# Designing a nanobody against a DUF4160 protein

The target is a DUF4160 domain-containing protein from Pseudomonadota: MPTLLKIKGYRFYFHSNELGEPPHVHVDKDGRSAKFWLESVTVARNHHLTSLELREIGRIISSHRIDFIGRWHEHFDSH

The starting nanobody, numbered sequentially along its chain, is: QVKLEESGGGSVQTGGSLRLTCAASGRTDDLRVFGWFRQAPGKEREFVSGIHVEDDGTGYADSVKGRFTISRDNAKNTVDLQMNSLKPEDTAIYYCAAEDVDEKEPGGFPGAYWGQGTQVTVSS

Here is the predicted structure of the unmutated complex.
Amino acid sequence: MPTLLKIKGYRFYFHSNELGEPPHVHVDKDGRSAKFWLESVTVARNHHLTSLELREIGRIISSHRIDFIGRWHEHFDSH
Amino acid sequence: QVKLEESGGGSVQTGGSLRLTCAASGRTDDLRVFGWFRQAPGKEREFVSGIHVEDDGTGYADSVKGRFTISRDNAKNTVDLQMNSLKPEDTAIYYCAAEDVDEKEPGGFPGAYWGQGTQVTVSS
């Protein structure tokens, strides 16, 4: 499960290799986590991150969107 | 400030090939990733391919995998997209994009830089 970025206590990483799912990223901080869809930069699942934290994560993802989508296809194309 | 300019678009028949080039100029030292996106009439802009400066890692959308190849020339500050076995569904405006992914202020306006786009038309 490659780590894409660590910033402001957040760790962004890939976890699932499920066929048919759109590009997405997982983020965790202090045992709390969320899943974001990369194309829309929207929350797919939240486990205890606050609304303020989700907004901050969304801004970080938006500034790295081409990077993360490119890494998604690179990673899951290779298996 | 970074400027991206695409070239190489045009019209070809199904099965043909085109090579797109994106030339980057300005303050390019902080760019970490280049990408190609495309937008067909009536559709949203979609990812086509990307290449990372750090390790030349490449990614491709499923719809172009095996047919398109992205490459980079660091000396010329160019990124190319070789498009083979073209299909009518590849008809779109193709945009070059780049990101500065290691910004000093992550909460600022880190931006994708975008070119003006170049038209690719594939006829049956």

All structures and binding effects here are computed estimates, untested by experiment.

## 1. V33K/T58K/P106F

Can you tell me whether V33K/T58K/P106F binds less or more avidly than our baseline, the starting design? Far less avidly, by prediction, so we keep the baseline.

Binder V33, in CDR1, rests against target I66 and D67, while binder T58 and P106 only graze target E74 and S63, respectively. The variant has no reliable pose. A charged lysine may sit poorly against hydrophobic I66, but with three mutations at once we cannot assign blame.

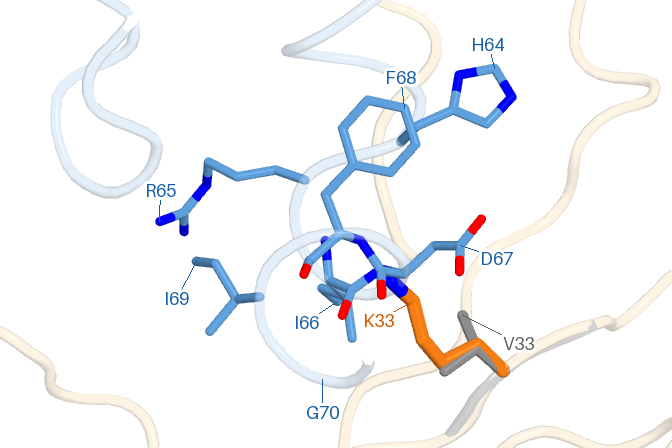
V33K is overlaid on the baseline pose near target I66 and D67, with the old side chain gray, the new one orange and target residues blue. Here and below, any dashes link polar atoms that lie close in one sampled model; a bond that most other predictions lack is treated as absent in the text.

## 2. F34M

Does F34M reduce the binder's affinity? Yes, predicted affinity falls sharply, and the mutation is dropped.

This CDR1 phenylalanine makes no lasting contact with the target, yet with methionine the model cannot place the binder confidently. Contacts do not explain that. Perhaps the ring supports the loop from within the nanobody.

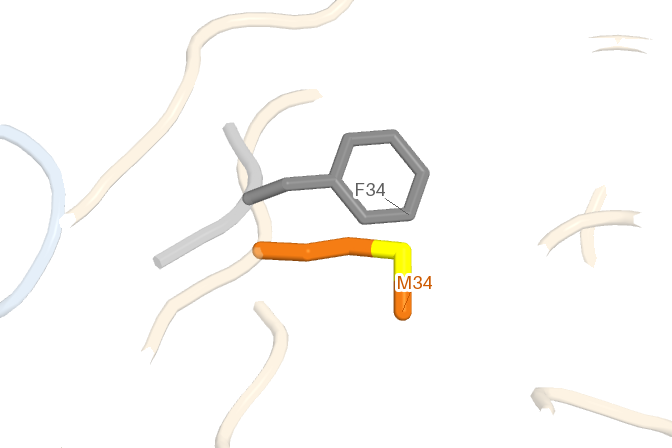
F34M is shown with no target residue close enough to draw.

## 3. G59T

Does G59T strengthen the binder's hold? No, modeled binding gets much weaker, so glycine stays.

Binder G59, in CDR2, brushes G70, H73 and E74 on the target helix. With threonine, no dependable arrangement emerges. There may be too little room for a branched side chain, or the backbone may need glycine's flexibility.

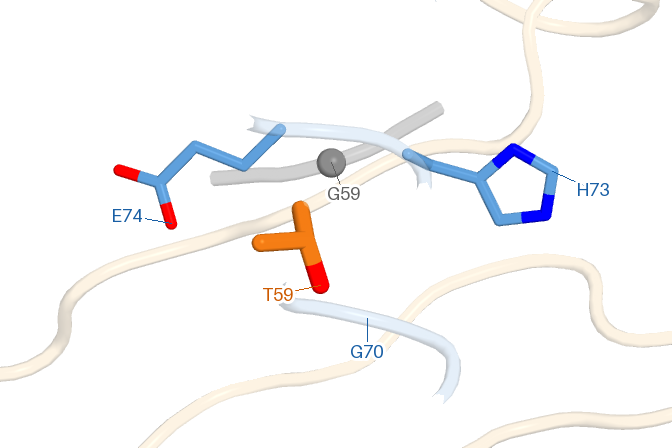
G59T appears beside target G70, H73 and E74.

## 4. G35A/A97M/E99R

Would you say G35A/A97M/E99R binds less or more avidly than the baseline? Much less avidly, the model predicts, and we set it aside.

Binder E99, in CDR3, lies against target H64 and I66 and hydrogen-bonds to the target backbone at R65, I66 and D67. Binder G35 and A97 both skim that same I66. The variant finds no convincing pose. Arginine cannot accept hydrogen bonds as a carboxylate does, and the other mutations may crowd I66, so any of them could contribute.

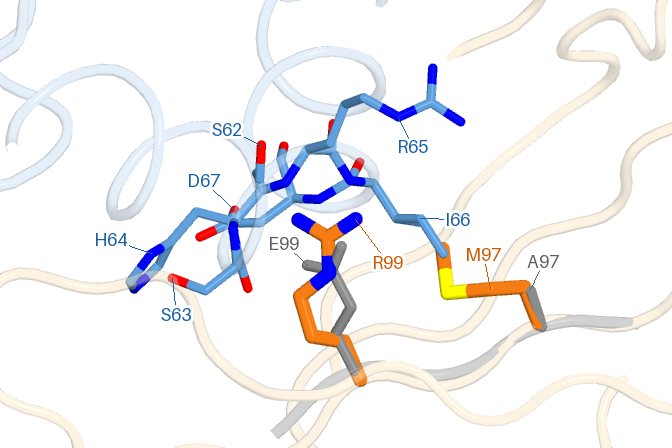
E99R and A97M are overlaid on the baseline pose beside target S62 through D67.

## 5. T58A

Does T58A reduce affinity for the target? No, it raises predicted affinity, and this variant becomes the baseline.

Alanine at this CDR2 position only grazes target E74, just as threonine does. The gain appears elsewhere, in a new salt bridge between binder E54 and target R71. The smaller side chain may help indirectly by letting the loop settle differently.

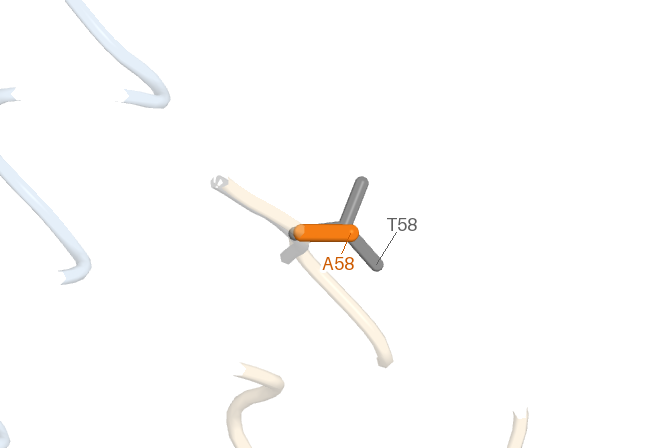
T58A is shown with no target residue within drawing range.

## 6. H52R

Does H52R strengthen the binder's grip? No, computed binding stays roughly where it was, and the baseline keeps its histidine.

Binder H52, in CDR2, sits against target D67, G70 and R71, hydrogen-bonding to D67 and R71. Arginine trades those bonds for a salt bridge to target E74, while lying against the similarly charged R71. Binder D55 also loses both its salt bridge to R71 and its unfavorable proximity to E74. The gains and losses seem to cancel.

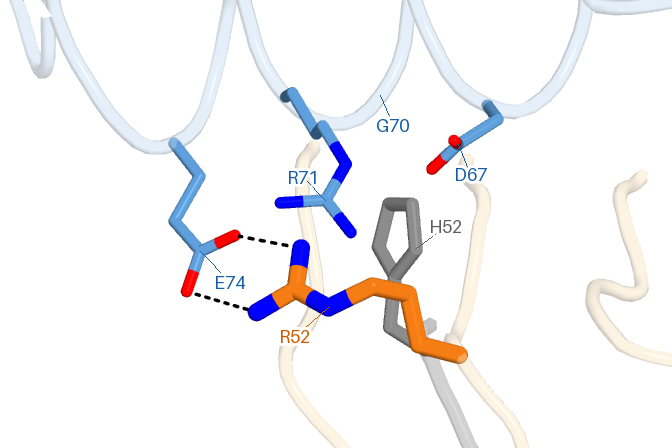
H52R appears among target D67, G70, R71 and E74.

## 7. E99D

Does the E99D variant bind less or more avidly than the baseline? It is predicted to bind far less avidly, so we keep glutamate.

Aspartate has the same charge but is one methylene shorter, and the complex no longer has a trustworthy pose. Charge alone appears insufficient. Binder E99 probably needs its full length to reach the backbone amides of target R65, I66 and D67.

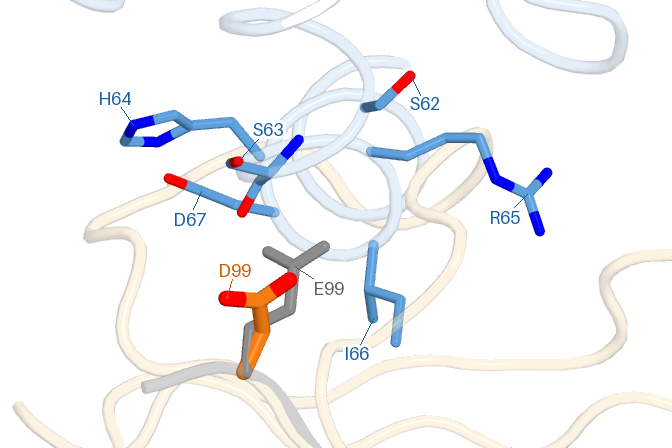
E99D is overlaid on the baseline pose beside target S62 through D67.

## 8. G50A/H52R/P110F

Does G50A/H52R/P110F reduce the binder's affinity? No, predicted affinity rises greatly, and all three mutations join T58A in the baseline.

In CDR3, binder P110 has only a glancing contact with target S63, whereas F110 settles against target S40, V41 and R65. In CDR2, A50 lightly touches target I66 and G70, where glycine has no steady contact. Binder R52 again bridges to target E74, while binder E54 and D55 lose their salt bridges to target R71.

Since H52R alone changes little, the aromatic ring covering additional surface is an attractive explanation. Still, we cannot separate its contribution from that of G50A or from cooperation among the three.

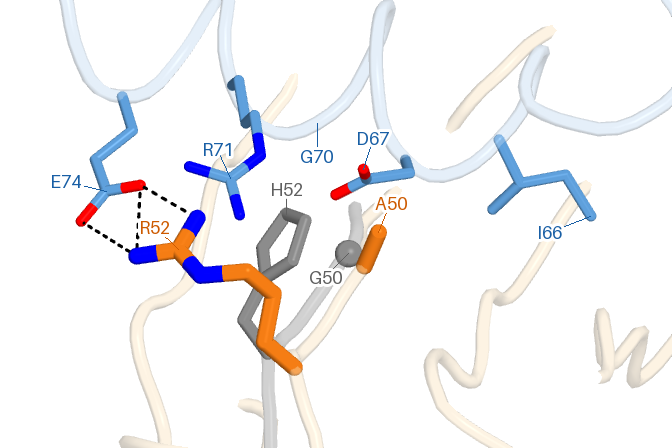
H52R and G50A are shown with target I66, D67, G70, R71 and E74.

## 9. A98L

Does A98L strengthen the hold on the target? No, modeled binding is about the same, and the baseline stands.

Despite its size, leucine at this CDR3 position only skims target I66, as alanine does. Binder R32 now leans on target D67, without evident benefit. The added bulk probably points away from the interface.

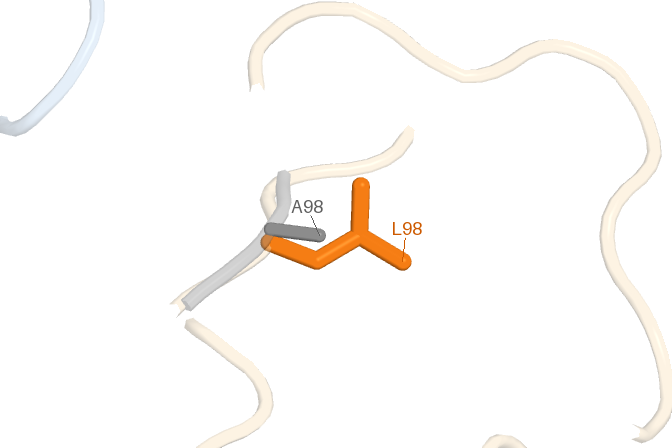
A98L is shown with no target residue near enough to include.

## 10. R32K/R52Y/E99Q

What do you expect of R32K/R52Y/E99Q, less avid binding or more? Far less avid, according to the prediction, so none of these mutations is kept.

Binder R32, in CDR1, only brushes target H64, but binder R52 supplies the salt bridge to target E74, and binder E99 the backbone hydrogen bonds. The variant cannot be placed reliably. Tyrosine cannot form that bridge, and glutamine replaces an accepting oxygen with a donor group. Either could matter, and the lysine is not cleared.

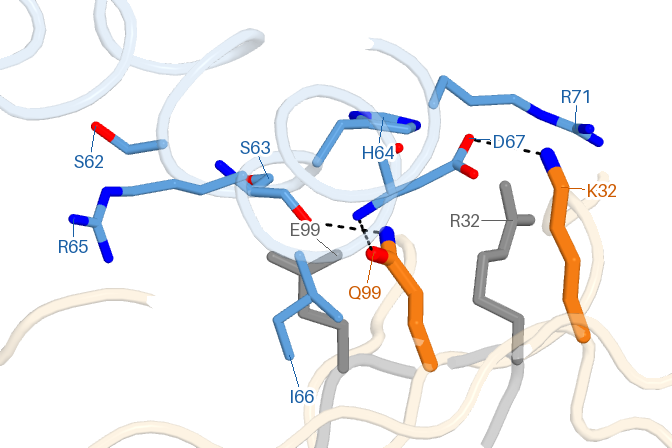
E99Q and R32K appear with target S62 through D67 and R71.

## 11. R32F

Does R32F reduce affinity? Yes, it lowers the computed affinity, and arginine stays.

Phenylalanine lies against target H64 and D67, whereas arginine hardly reaches H64, so the added contact does not explain the result. One possibility is that the binder benefits from a positive charge near acidic D67, even without a steady salt bridge.

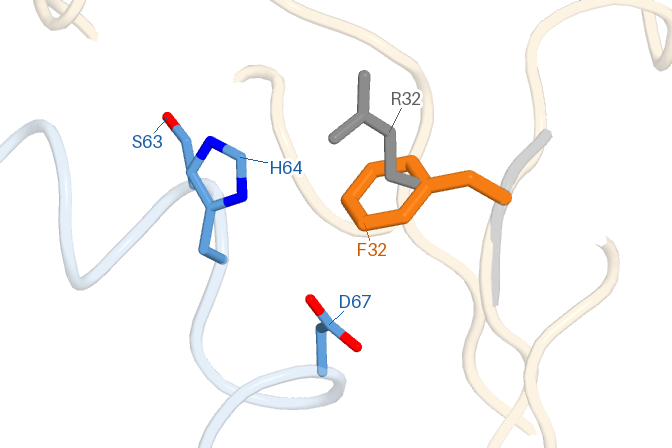
R32F is shown beside target S63, H64 and D67.

## 12. V33I

Does V33I strengthen binding? No, predicted binding becomes far weaker, and we retain valine.

Binder V33 fits against target I66 and D67. Isoleucine adds just one carbon, yet leaves no credible pose. This suggests a tight space where hydrophobic character is not enough, which would also fit the earlier variant containing V33K.

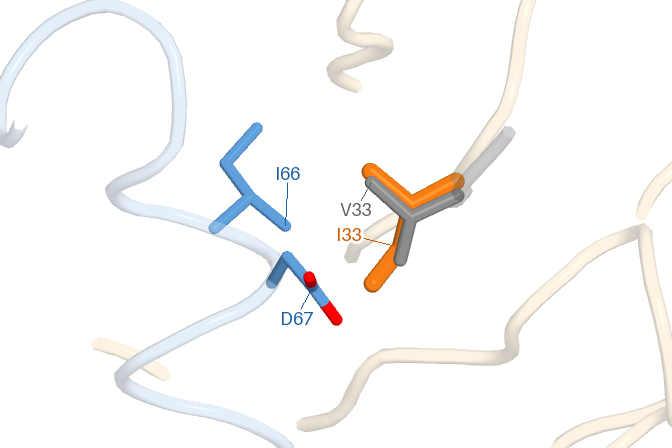
V33I appears next to target I66 and D67.

## 13. R32P/A98V/F110M

Can you say whether R32P/A98V/F110M binds less or more avidly than the baseline? Less avidly in the model, so the baseline is unchanged.

Where binder F110 presses against target S40, V41 and R65, methionine merely grazes target E39, S62 and R65. Binder P32 loses arginine's faint contact with target H64, and binder V98 skims target I66 much as alanine does. Lost aromatic packing is a plausible cause, though replacing R32 can be costly by itself.

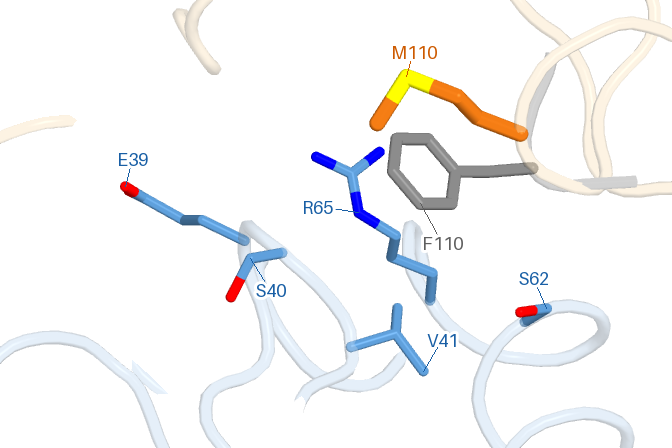
F110M is shown with target E39, S40, V41, S62 and R65.

## 14. R32E

Does R32E reduce the binder's affinity? Yes, it is predicted to, and we again keep arginine.

Glutamate gives up the light touch on target H64 and finds no lasting partner. The pose shifts, and binder D62 no longer sits near the like-charged target D77, but any relief appears insufficient. Both a neutral and an acidic replacement fare worse, supporting the inference that binder position 32 favors positive charge.

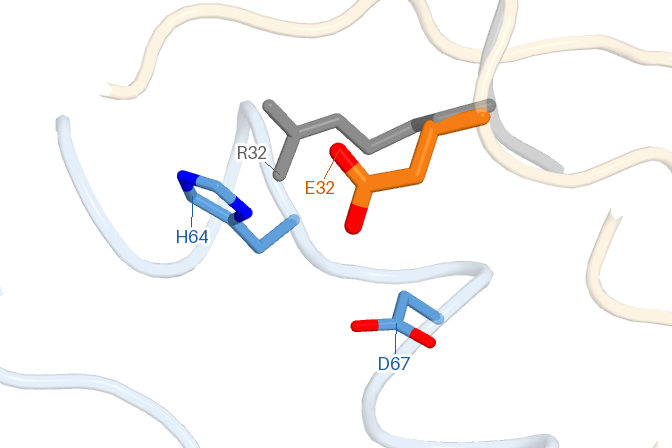
R32E appears beside target H64 and D67.

## 15. A58Y/G59N/E99N

Does A58Y/G59N/E99N strengthen the binder's hold? No, the computed hold is much weaker, and the variant is discarded.

Small binder residues A58 and G59 both graze the target helix around E74. With all three mutations, the pose becomes uncertain. Larger side chains may crowd that helix, while asparagine lacks the reach and charge that binder E99 brings to the target backbone. Both ideas agree with earlier single mutations, but neither is isolated here.

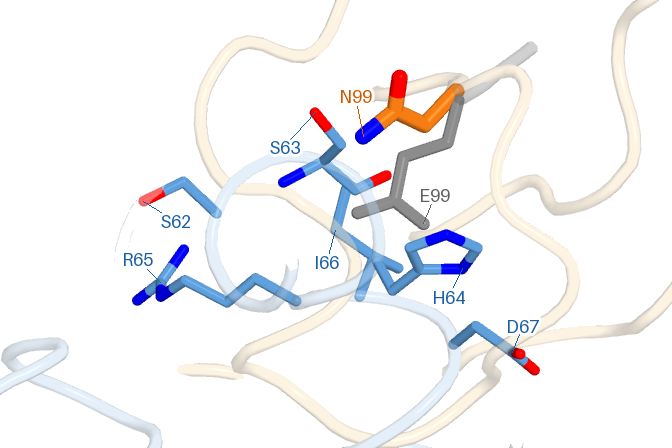
E99N is overlaid on the baseline pose beside target S62 through D67.

## 16. G35R

Would the G35R variant bind less or more avidly than the baseline? Far less avidly, by prediction, so glycine remains.

Binder G35, in CDR1, lies just within reach of target I66, and arginine there yields no reliable pose. A long, charged side chain probably intrudes on the space that I66 occupies among binder V33, F37 and E99.

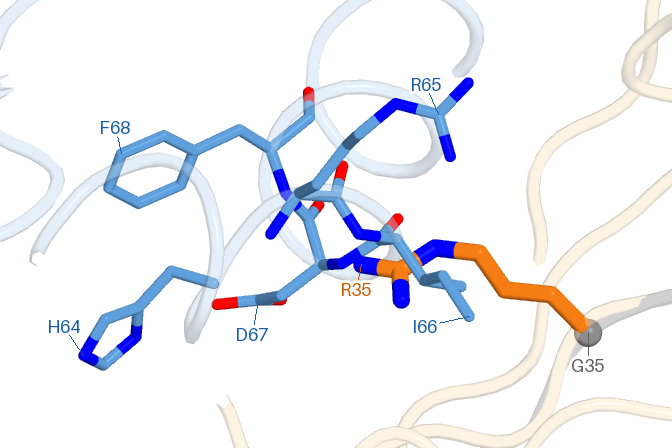
G35R is overlaid on the baseline pose beside target H64 through F68.

## What this target wants from a binder

The best design carries G50A/H52R/T58A/P110F, has a confidently modeled interface and is predicted to bind far better than the start: QVKLEESGGGSVQTGGSLRLTCAASGRTDDLRVFGWFRQAPGKEREFVSAIRVEDDGAGYADSVKGRFTISRDNAKNTVDLQMNSLKPEDTAIYYCAAEDVDEKEPGGFFGAYWGQGTQVTVSS

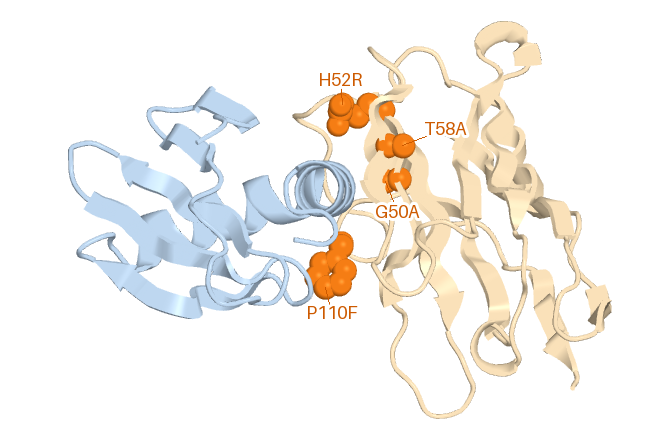
The final complex shows the target in pale blue and the binder in pale orange, with side chains that differ from the start as orange spheres.

The predictions favor a close fit around target I66, built from binder V33, F37 and E99. Valine seems to have the size needed at position 33, and glutamate the reach at 99 to hydrogen-bond to the target backbone from R65 to D67.

Farther along, binder F47 lies against target I69, G70 and H73, the backbone of binder Y60 hydrogen-bonds to target H73, and binder K65 forms a salt bridge with target D77. Like F37, these framework residues are never varied, so their preferences remain open.

The predictions also favor an aromatic ring at binder position 110 against target S40, V41 and R65, together with binder A50 and an R52 that bridges to target E74. That benefit belongs to the three as a set. Elsewhere on the binder, alanine is preferred to threonine at 58, and arginine to phenylalanine or glutamate at 32, while 98 tolerates leucine without gain.

The binder changes to avoid, according to the models, are shortening E99, enlarging V33, putting bulky side chains at G35 or G59, and replacing F34 with methionine. Around target I66, even a one-carbon difference can carry a large predicted cost.